Side-chain replacements in a minibinder against an XRE family transcriptional regulator

The surface that the binder covered on this XRE family transcriptional regulator was a largely hydrophobic patch of helices, bordered by an exposed strand edge and a few acidic side chains. All structures and binding outcomes here were predicted by computer, and none was measured in an assay.

Target sequence: MERLGTPRTTGTPAEQFHHDLLDALHDAVEARLRTVERRGGDIAQLGDPHELAERMAATLPVAAHPFDVELGPFYDTTGLSRWWGVSRQALADRVRRGTLLACRTFDGHLVYPAFQFARDGAVRPGIAEAVAVFSRAGVDGWTAAIWLTTASAAFDGDSAVDHLVVHRASAAAVRRVLRQAQADVAAWAA

Starting binder, 63 residues: MIFDLGRRTRKELRIFLRLFNRKFGRLVDEIVENDDDDRYVILVFEDPDGDEDVVIVPYDDDD

Co-folded model of the target and the binder:
């Protein structure tokens, strides 16, 4: 049984992002307030801090890119390496073997959809098997991710991921996902 | 976000687009673009506020 490193050292990528953003915001606000005072302004006259914070928060995207909504959240390689405590080479090796789902962005970076990971940090059974099928067939990571998360009659209206979650990755659920992945890959090749 | 799909046949691109459309559902436009060095499909979506979002899917020609 292969596992990524120890996933509990820093929290999930979403939790890490939240923490890093708040830290960066604290520093940025502090620097800005210092500039106001340096120029002779009174920061107490900037207005209600709660109203200011609300306006600052409003600059965060509310409507995320459709890929973030439907396929995300994503780890990047740095974040996943830090979260699991494994080298970048160990992650690359897993991607090459088809045991870890990675999607390539235009600038050449890899992002890793979070839906593939069980709570213990391992790639969820059924997903790992389907990823291997897609990898051997030359199917790119984005196509595999879309397949895994798309509602299908083959899974009674659930996605493959949801099917595996609902059935706790039972052997029957894993076989069903694997058979459907194999059938669809074969159909695409025809 | 711009995807690096690698080399794809027109059949494989069509399959990707079918899966994409089934999952994302609100495609407003689909534009095939060619230039000397790049080939890509531009997918235009309309968000709930009526603004357009764009996804660019590069691919290689199938020779």
């Amino acid at each position: 049984m292969e596992r990524l490193g120890t996933p509990r050292t820093t929290g999930t990528p979403a939790e890490q992002f939240h923490h890093d953003l708040l830290d960066a915001l604290h520093d940025a606000v502090e620097a800005r307030l210092r500039t106001v005072e340096r120029r002779g302004g009174d920061i107490a006259q900037l207005g209600d801090p709660h109203e200011l914070a609300e306006r600052m928060a409003a600059t965060l995207p509310v409507a995320a890119h459709p890929f973030d909504v439907e396929l995300g959240p994503f780890y990047d390689t740095t974040g996943l390496s830090r979260w699991w405590g494994v080298s970048r080479q160990a992650l690359a090796d897993r991607v090459r073997r088809g045991t870890l789902l990675a999607c390539r962005t235009f600038d050449g970076h890899l992002v890793y959809p979070a839906f593939q990971f069980a709570r213990d940090g391992a790639v969820r059974p059924g997903i790992a098997e389907a990823v291997a099928v897609f990898s051997r067939a030359g199917v790119d990571g984005w196509t595999a991710a879309i397949w895994l998360t798309t509602a299908s009659a083959a899974f009674d209206g659930d996605s493959a991921v949801d099917h595996l979650v609902v059935h706790r990755a039972s052997a029957a659920a894993v076989r069903r996902v694997l058979r459907q992945a194999q059938a669809d890959v074969a159909a695409w090749a025809a | 976000m711009i995807f690096d799909l690698g080399r794809r046949t027109r059949k494989e691109l069509r399959i990707f687009l079918r899966l994409f459309n089934r999952k994302f559902g609100r495609l407003v436009d689909e534009i095939v673009e060619n230039d000397d060095d790049d080939r890509y499909v531009i997918l235009v979506f309309e968000d709930p506020d009526g603004d357009e979002d764009v996804v660019i899917v590069p691919y290689d020609d199938d020779d």

The binder's first strand ran along target R104 to F106, while its helix lay across target F67, I146 and W188. Each variant was made from the best design up to that point, the incumbent, and compared with it. All replacements were in the binder.

Variant 1. Let's talk about L5R, in the loop after the first strand, where leucine rested against target W142. It was predicted to hurt binding and was dropped. No reliable pose emerged, but a charged side chain was probably a poor substitute for leucine as a cover for the indole ring.

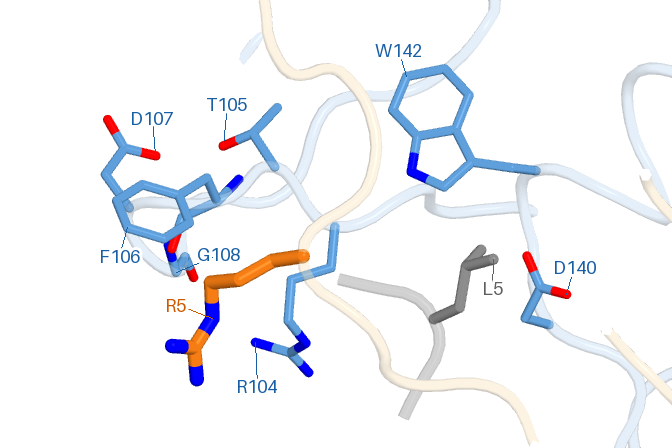
L5R overlaid on the earlier pose, with the old side chain gray, the new one orange, and target residues including R104, F106 and W142 blue. These views use one predicted model apiece and draw its polar contacts as dashes; a bond that most other predictions lack is treated as absent in the text.

Variant 2. F3N replaced a strand residue touching target F67 and W142, and F16Y a helix residue touching target T143 and I146. The modelled interface was plausibly less stable, so the incumbent stayed. The binder's placement was uncertain. Losing a ring or pushing a hydroxyl into a nonpolar patch could each have been responsible.

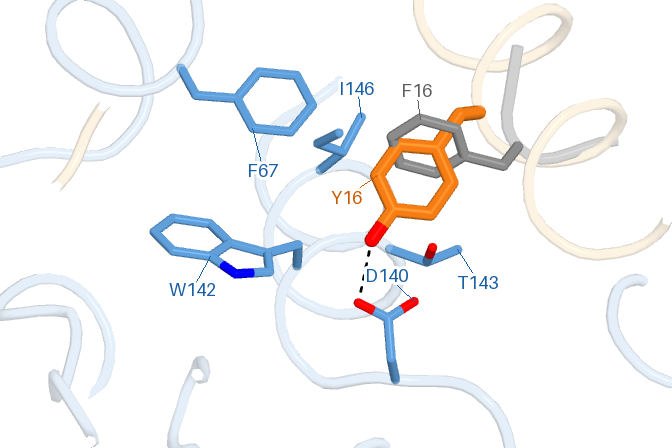
F16Y with target F67, W142, T143 and I146.

Variant 3. L5Q changed the leucine on target W142, and F24L changed the ring just past the helix that met target P66, F67, E70, L71 and I146. The predicted effect was unfavorable, and neither was kept. With no dependable pose, my guess is that nonpolar contact was lost at one or both sites.

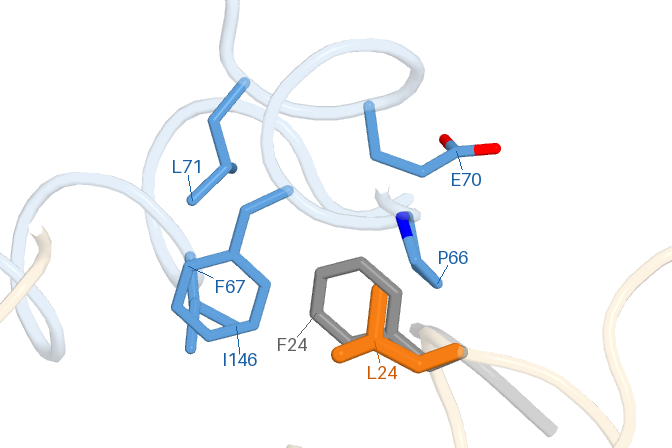
F24L overlaid on the earlier pose, with target P66, F67, E70, L71 and I146.

Variant 4. Consider M1Y, at the start of the first strand, where methionine touched target T105 and W142. Predicted binding hardly changed, and M1 stayed. The tyrosine lay against target H65 and F67 and hydrogen-bonded to D68. Binder K11 also bonded to the backbone of target W188, and binder P58 reached target F106. Apparently the new contacts were worth about as much as the old.

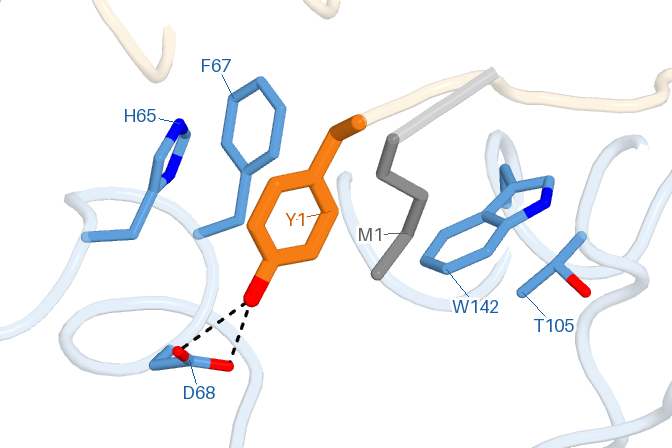
M1Y with target H65, F67, D68, T105 and W142.

Variant 5. R8E reversed a loop charge that formed a salt bridge with target D140, while F24Y added a hydroxyl to the ring beside target F67, E70 and L71. The computed interface looked less stable, and the pair was discarded. No trustworthy pose was available to distinguish repulsion from D140 from a poorly accommodated hydroxyl.

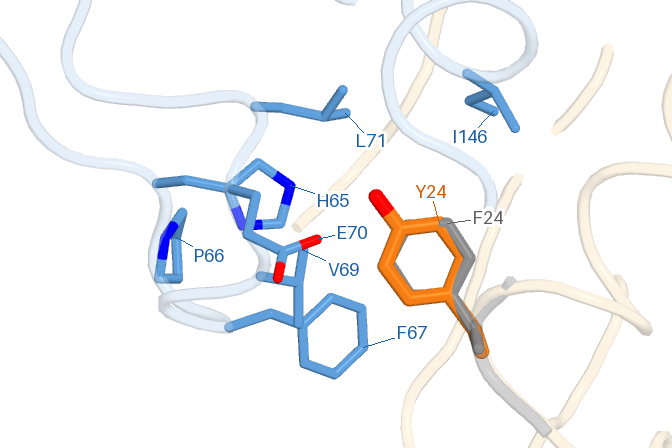
F24Y with target P66, F67, E70, L71 and I146.

Variant 6. L19Q made a helix contact with target W188 polar, and V55E put an acid on the fourth strand, where valine touched target H65. The predicted effect was roughly neutral, and the starting design remained the incumbent. Because the binder could not be placed with confidence, this was weak evidence that either site tolerated polarity.

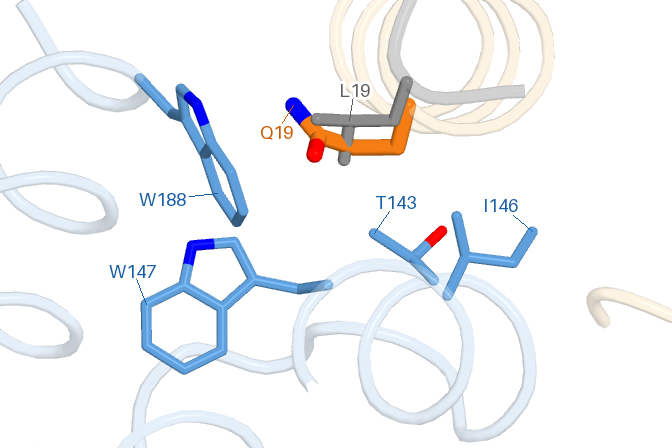
L19Q with target T143, I146, W147 and W188.

Variant 7. Let's talk about D4E with L5I. Binder D4 paired through its backbone with target R104, and L5 leaned on target W142. Together the replacements greatly helped predicted binding, and this became the incumbent. The pose shifted: binder E4 took over from I2 in pairing with the backbone of target F106, and binder G6 now paired with target R104. Binder I5 stayed on target W142, joined by binder F16, while binder M1 reached target H65 and binder R8 stopped packing against target D140. The new strand register may have seated the binder better, but neither replacement could be credited alone.

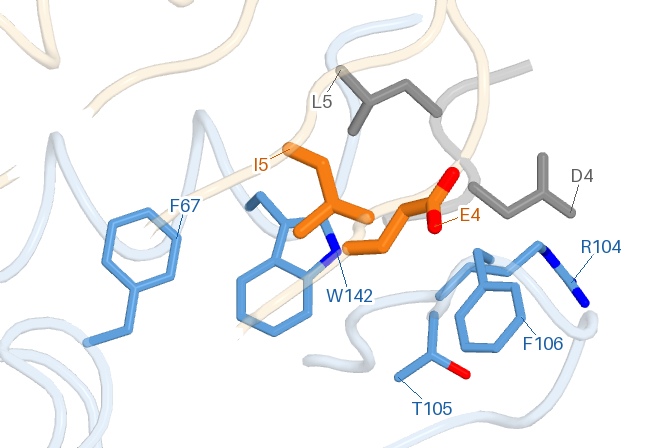
D4E and L5I, with the old binder overlaid on the new pose, beside target R104, T105, F106 and W142.

Variant 8. I15L moved the branch point of a helix side chain that touched target W188. The modelled interface was plausibly more stable, and L15 was carried forward with E4 and I5. Leucine kept that contact and also reached target V139 and T143. Its shape probably fitted this recess better, and its greater preference for helices may have contributed.

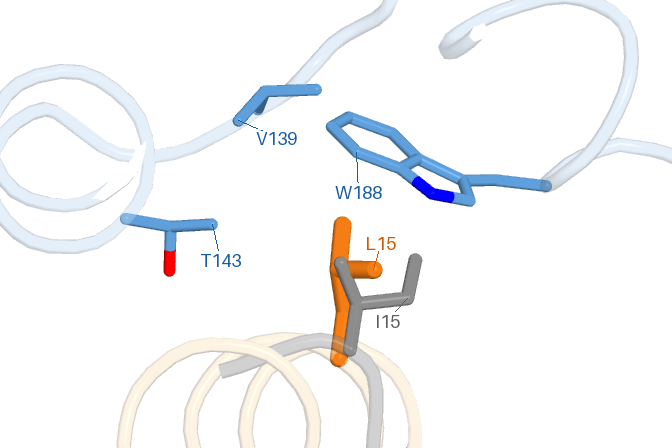
I15L with target V139, T143 and W188.

Variant 9. F20L shrank a helix residue lying on target F67 and I146, and F45W enlarged a third-strand residue on target P66 and F67. The computed effect was unfavorable, so both phenylalanines stayed. L20 retained only F67, W45 found no consistent partner, and binder D53 lost target H65. Fresh contacts from binder F16 to target F67 and binder F24 to target P66 apparently did not compensate.

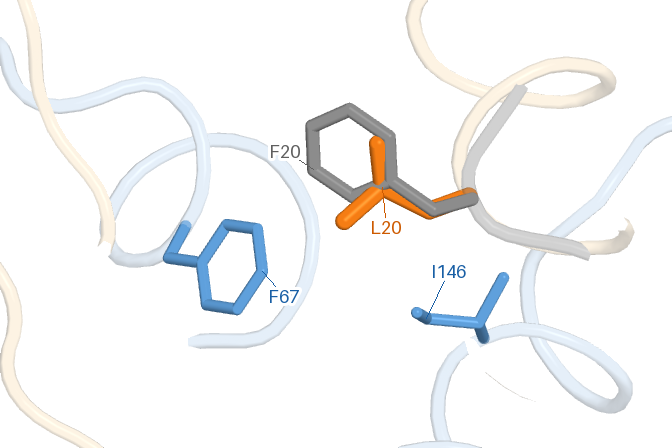
F20L with target F67 and I146.

Variant 10. Take D53H, on the fourth strand, where aspartate sat against target H65 and P66. It left predicted binding about the same and was not adopted. Histidine had the same partners. Elsewhere, binder I5 and F16 gained target F67 and binder F24 gained target P66, while binder F3 lost target F74 and binder F20 lost target I146, seemingly an even trade.

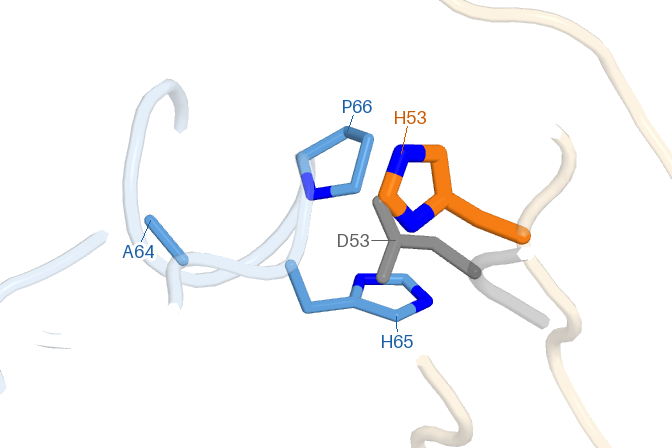
D53H with target A64, H65 and P66.

Variant 11. G6N added a side chain to the loop glycine paired with target R104, and L19Y enlarged the helix leucine among target T143, W147 and W188. The interface was predicted to be far less stable, and the incumbent stood. There was no convincing pose. Asparagine might have disturbed the backbone pairing, or tyrosine might have crowded the tryptophans.

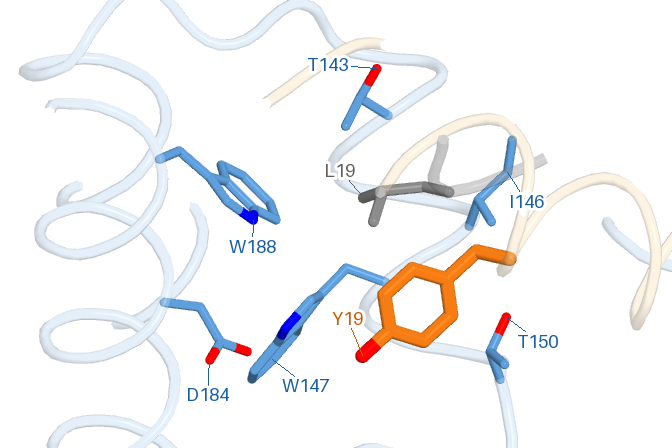
L19Y with target T143, W147 and W188.

Variant 12. L15P replaced the helix leucine that met target V139, T143 and W188. The expected effect on binding was strongly unfavorable, and leucine was retained. The pose was unresolved, but proline lacks the amide hydrogen that a helix needs, so it probably distorted the helix as well as giving up leucine's reach.

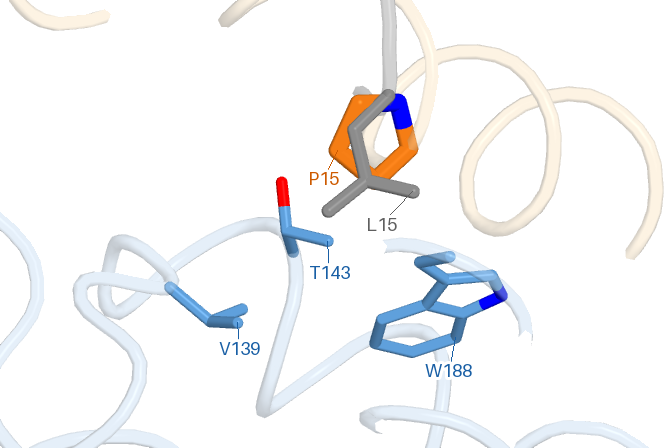
L15P overlaid on the earlier pose, with target V139, T143 and W188.

Variant 13. Now for M1T with I5R, where methionine had touched target A63 and H65, and isoleucine target W142. The pair badly hurt predicted binding and was dropped. No reliable contacts could be read. Arginine at position 5 had already been unfavorable alone, making it the natural suspect, though threonine may have added to the loss.

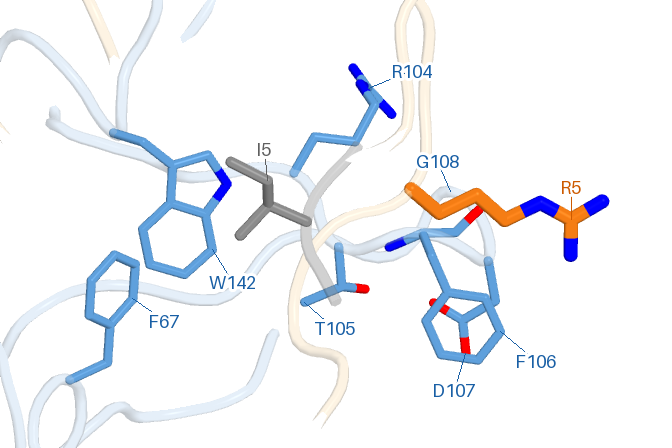
I5R overlaid on the earlier pose, with target R104, F106 and W142.

Variant 14. K23Y replaced a helix lysine that lay along target I146 and T150, formed a salt bridge with E70 and hydrogen-bonded to the T149 backbone. V55A trimmed a strand contact with target F67. The modelled interface was much less stable, and neither was kept. The pose was uncertain, but tyrosine could not have supplied lysine's charge, and alanine would likely have covered less of F67.

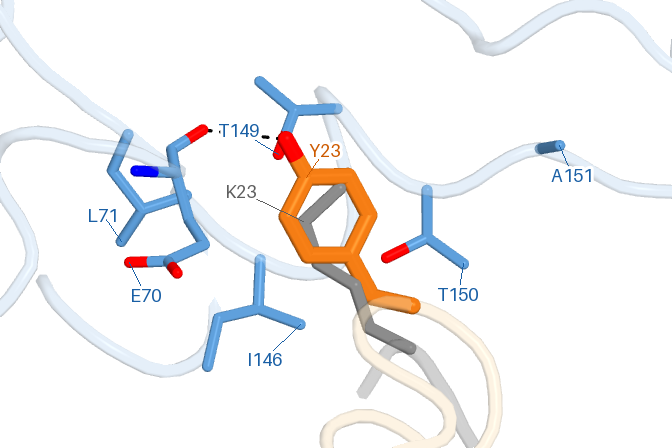
K23Y with target E70, I146, T149 and T150.

Variant 15. I5Y put a ring where isoleucine met target W142, and D53Q removed the charge beside target H65 and P66. The predicted effect was strongly unfavorable, leaving the incumbent in place. No clear pose emerged. Since position 53 had tolerated histidine, I suspect tyrosine's bulk, although glutamine was never tested alone.

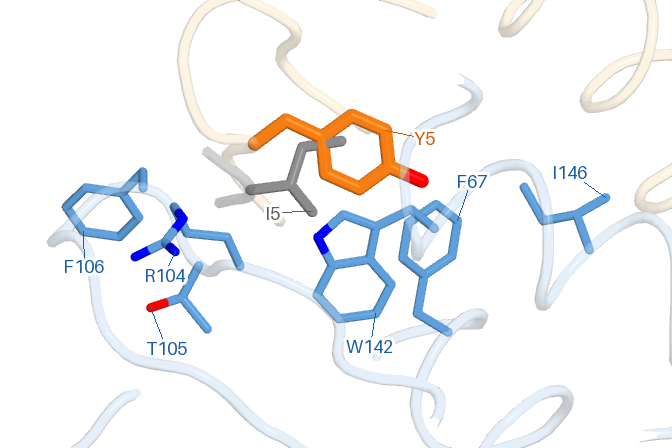
I5Y with target F67, R104, F106 and W142.

Variant 16. Let's talk about F3A with F45L. Binder F3 nestled among target H65, F67, F74 and W142, and binder F45 covered target P66 and F67. Predicted binding suffered greatly, and both rings stayed. The variant had no dependable placement, plausibly because it stripped away too much aromatic surface around target F67.

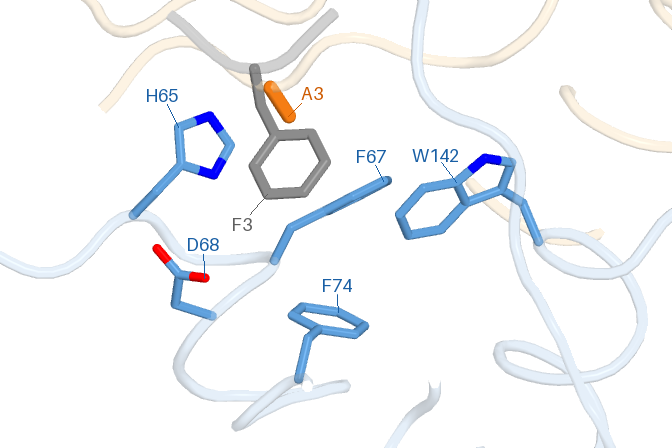
F3A overlaid on the earlier pose, with target H65, F67, F74 and W142.

Variant 17. R8L replaced the loop arginine salt-bridged to target D140, and D53H the aspartate against target H65 and P66. The computed interface was plausibly more stable, and this became the incumbent. H53 kept the same partners, while binder L8 and E12 both lay against target D140. Binder F3, F16, F20 and F24 traded contacts as in variant 10, and binder E4 lost its backbone bond to target F106. As D53H alone had been neutral, R8L probably made the difference, perhaps in concert with it. The contacts did not explain why giving up a salt bridge helped.

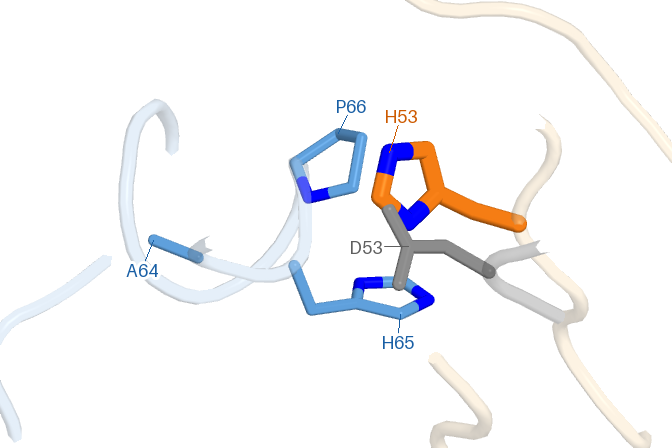
D53H beside target A64, H65 and P66.

Variant 18. F3L removed the strand ring touching target H65, F67 and W142, and L15R put a charge at the helix contact with target V139, T143 and W188. The predicted effect was strongly unfavorable, and neither was adopted. L3 held only W142, and binder M1 lost target A63 and A64. R15 kept leucine's neighbours, probably at the cost of partly burying its charge. New backbone bonds from binder E4 and G6 to target F106 and T105, respectively, apparently could not offset these changes.

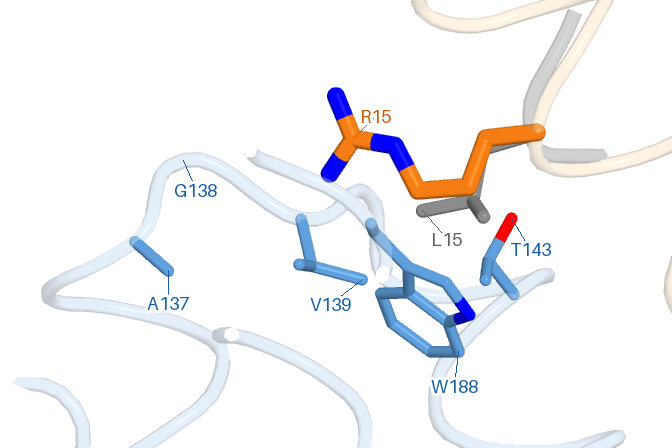
L15R with target V139, T143 and W188.

The best design overall was variant 17, carrying D4E, L5I, R8L, I15L and D53H. Its predicted binding was far better than that of the start, and its interface was modelled with confidence.

Final sequence: MIFEIGRLTRKELRLFLRLFNRKFGRLVDEIVENDDDDRYVILVFEDPDGDEHVVIVPYDDDD

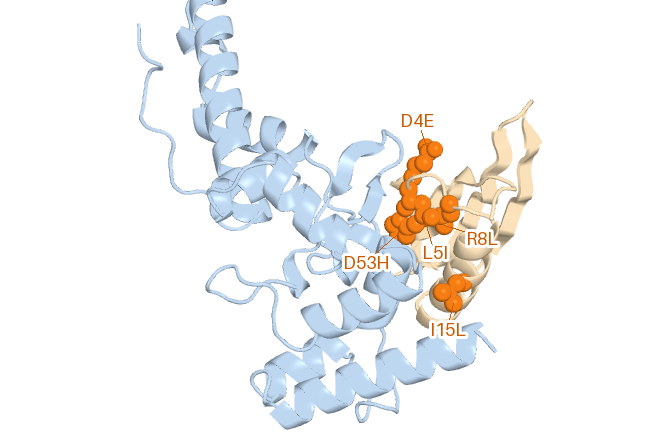
The whole final complex, with the target pale blue, the binder pale orange, and side chains that differ from the start as orange spheres.

The predictions favored a binder that covered target F67 and W142 with nonpolar side chains: phenylalanines at binder positions 3, 16, 20 and 24, supported by I5 and V55, with F45 on the neighbouring target H65 and P66. Along the binder helix, they favored leucine at 15 facing target V139, T143 and W188. The best design also kept L19 against the target's tryptophans and K23 reaching target E70 and the T149 backbone. At the strand edge, E4 and I5 were favored as a pair, with binder G6 bonded to the backbone of target R104. The rim looked more permissive, accepting methionine or tyrosine at binder position 1, aspartate or histidine at 53, and leucine at 8 in place of a salt bridge.

The clearest things to avoid, by these predictions, were arginine at position 5 and proline at 15. Variants that shrank the interface phenylalanines, added hydroxyls to them, put a charge at 15, or placed tyrosine at 5, 19 or 23 also fared worse, though those replacements came in pairs and their individual costs remained uncertain.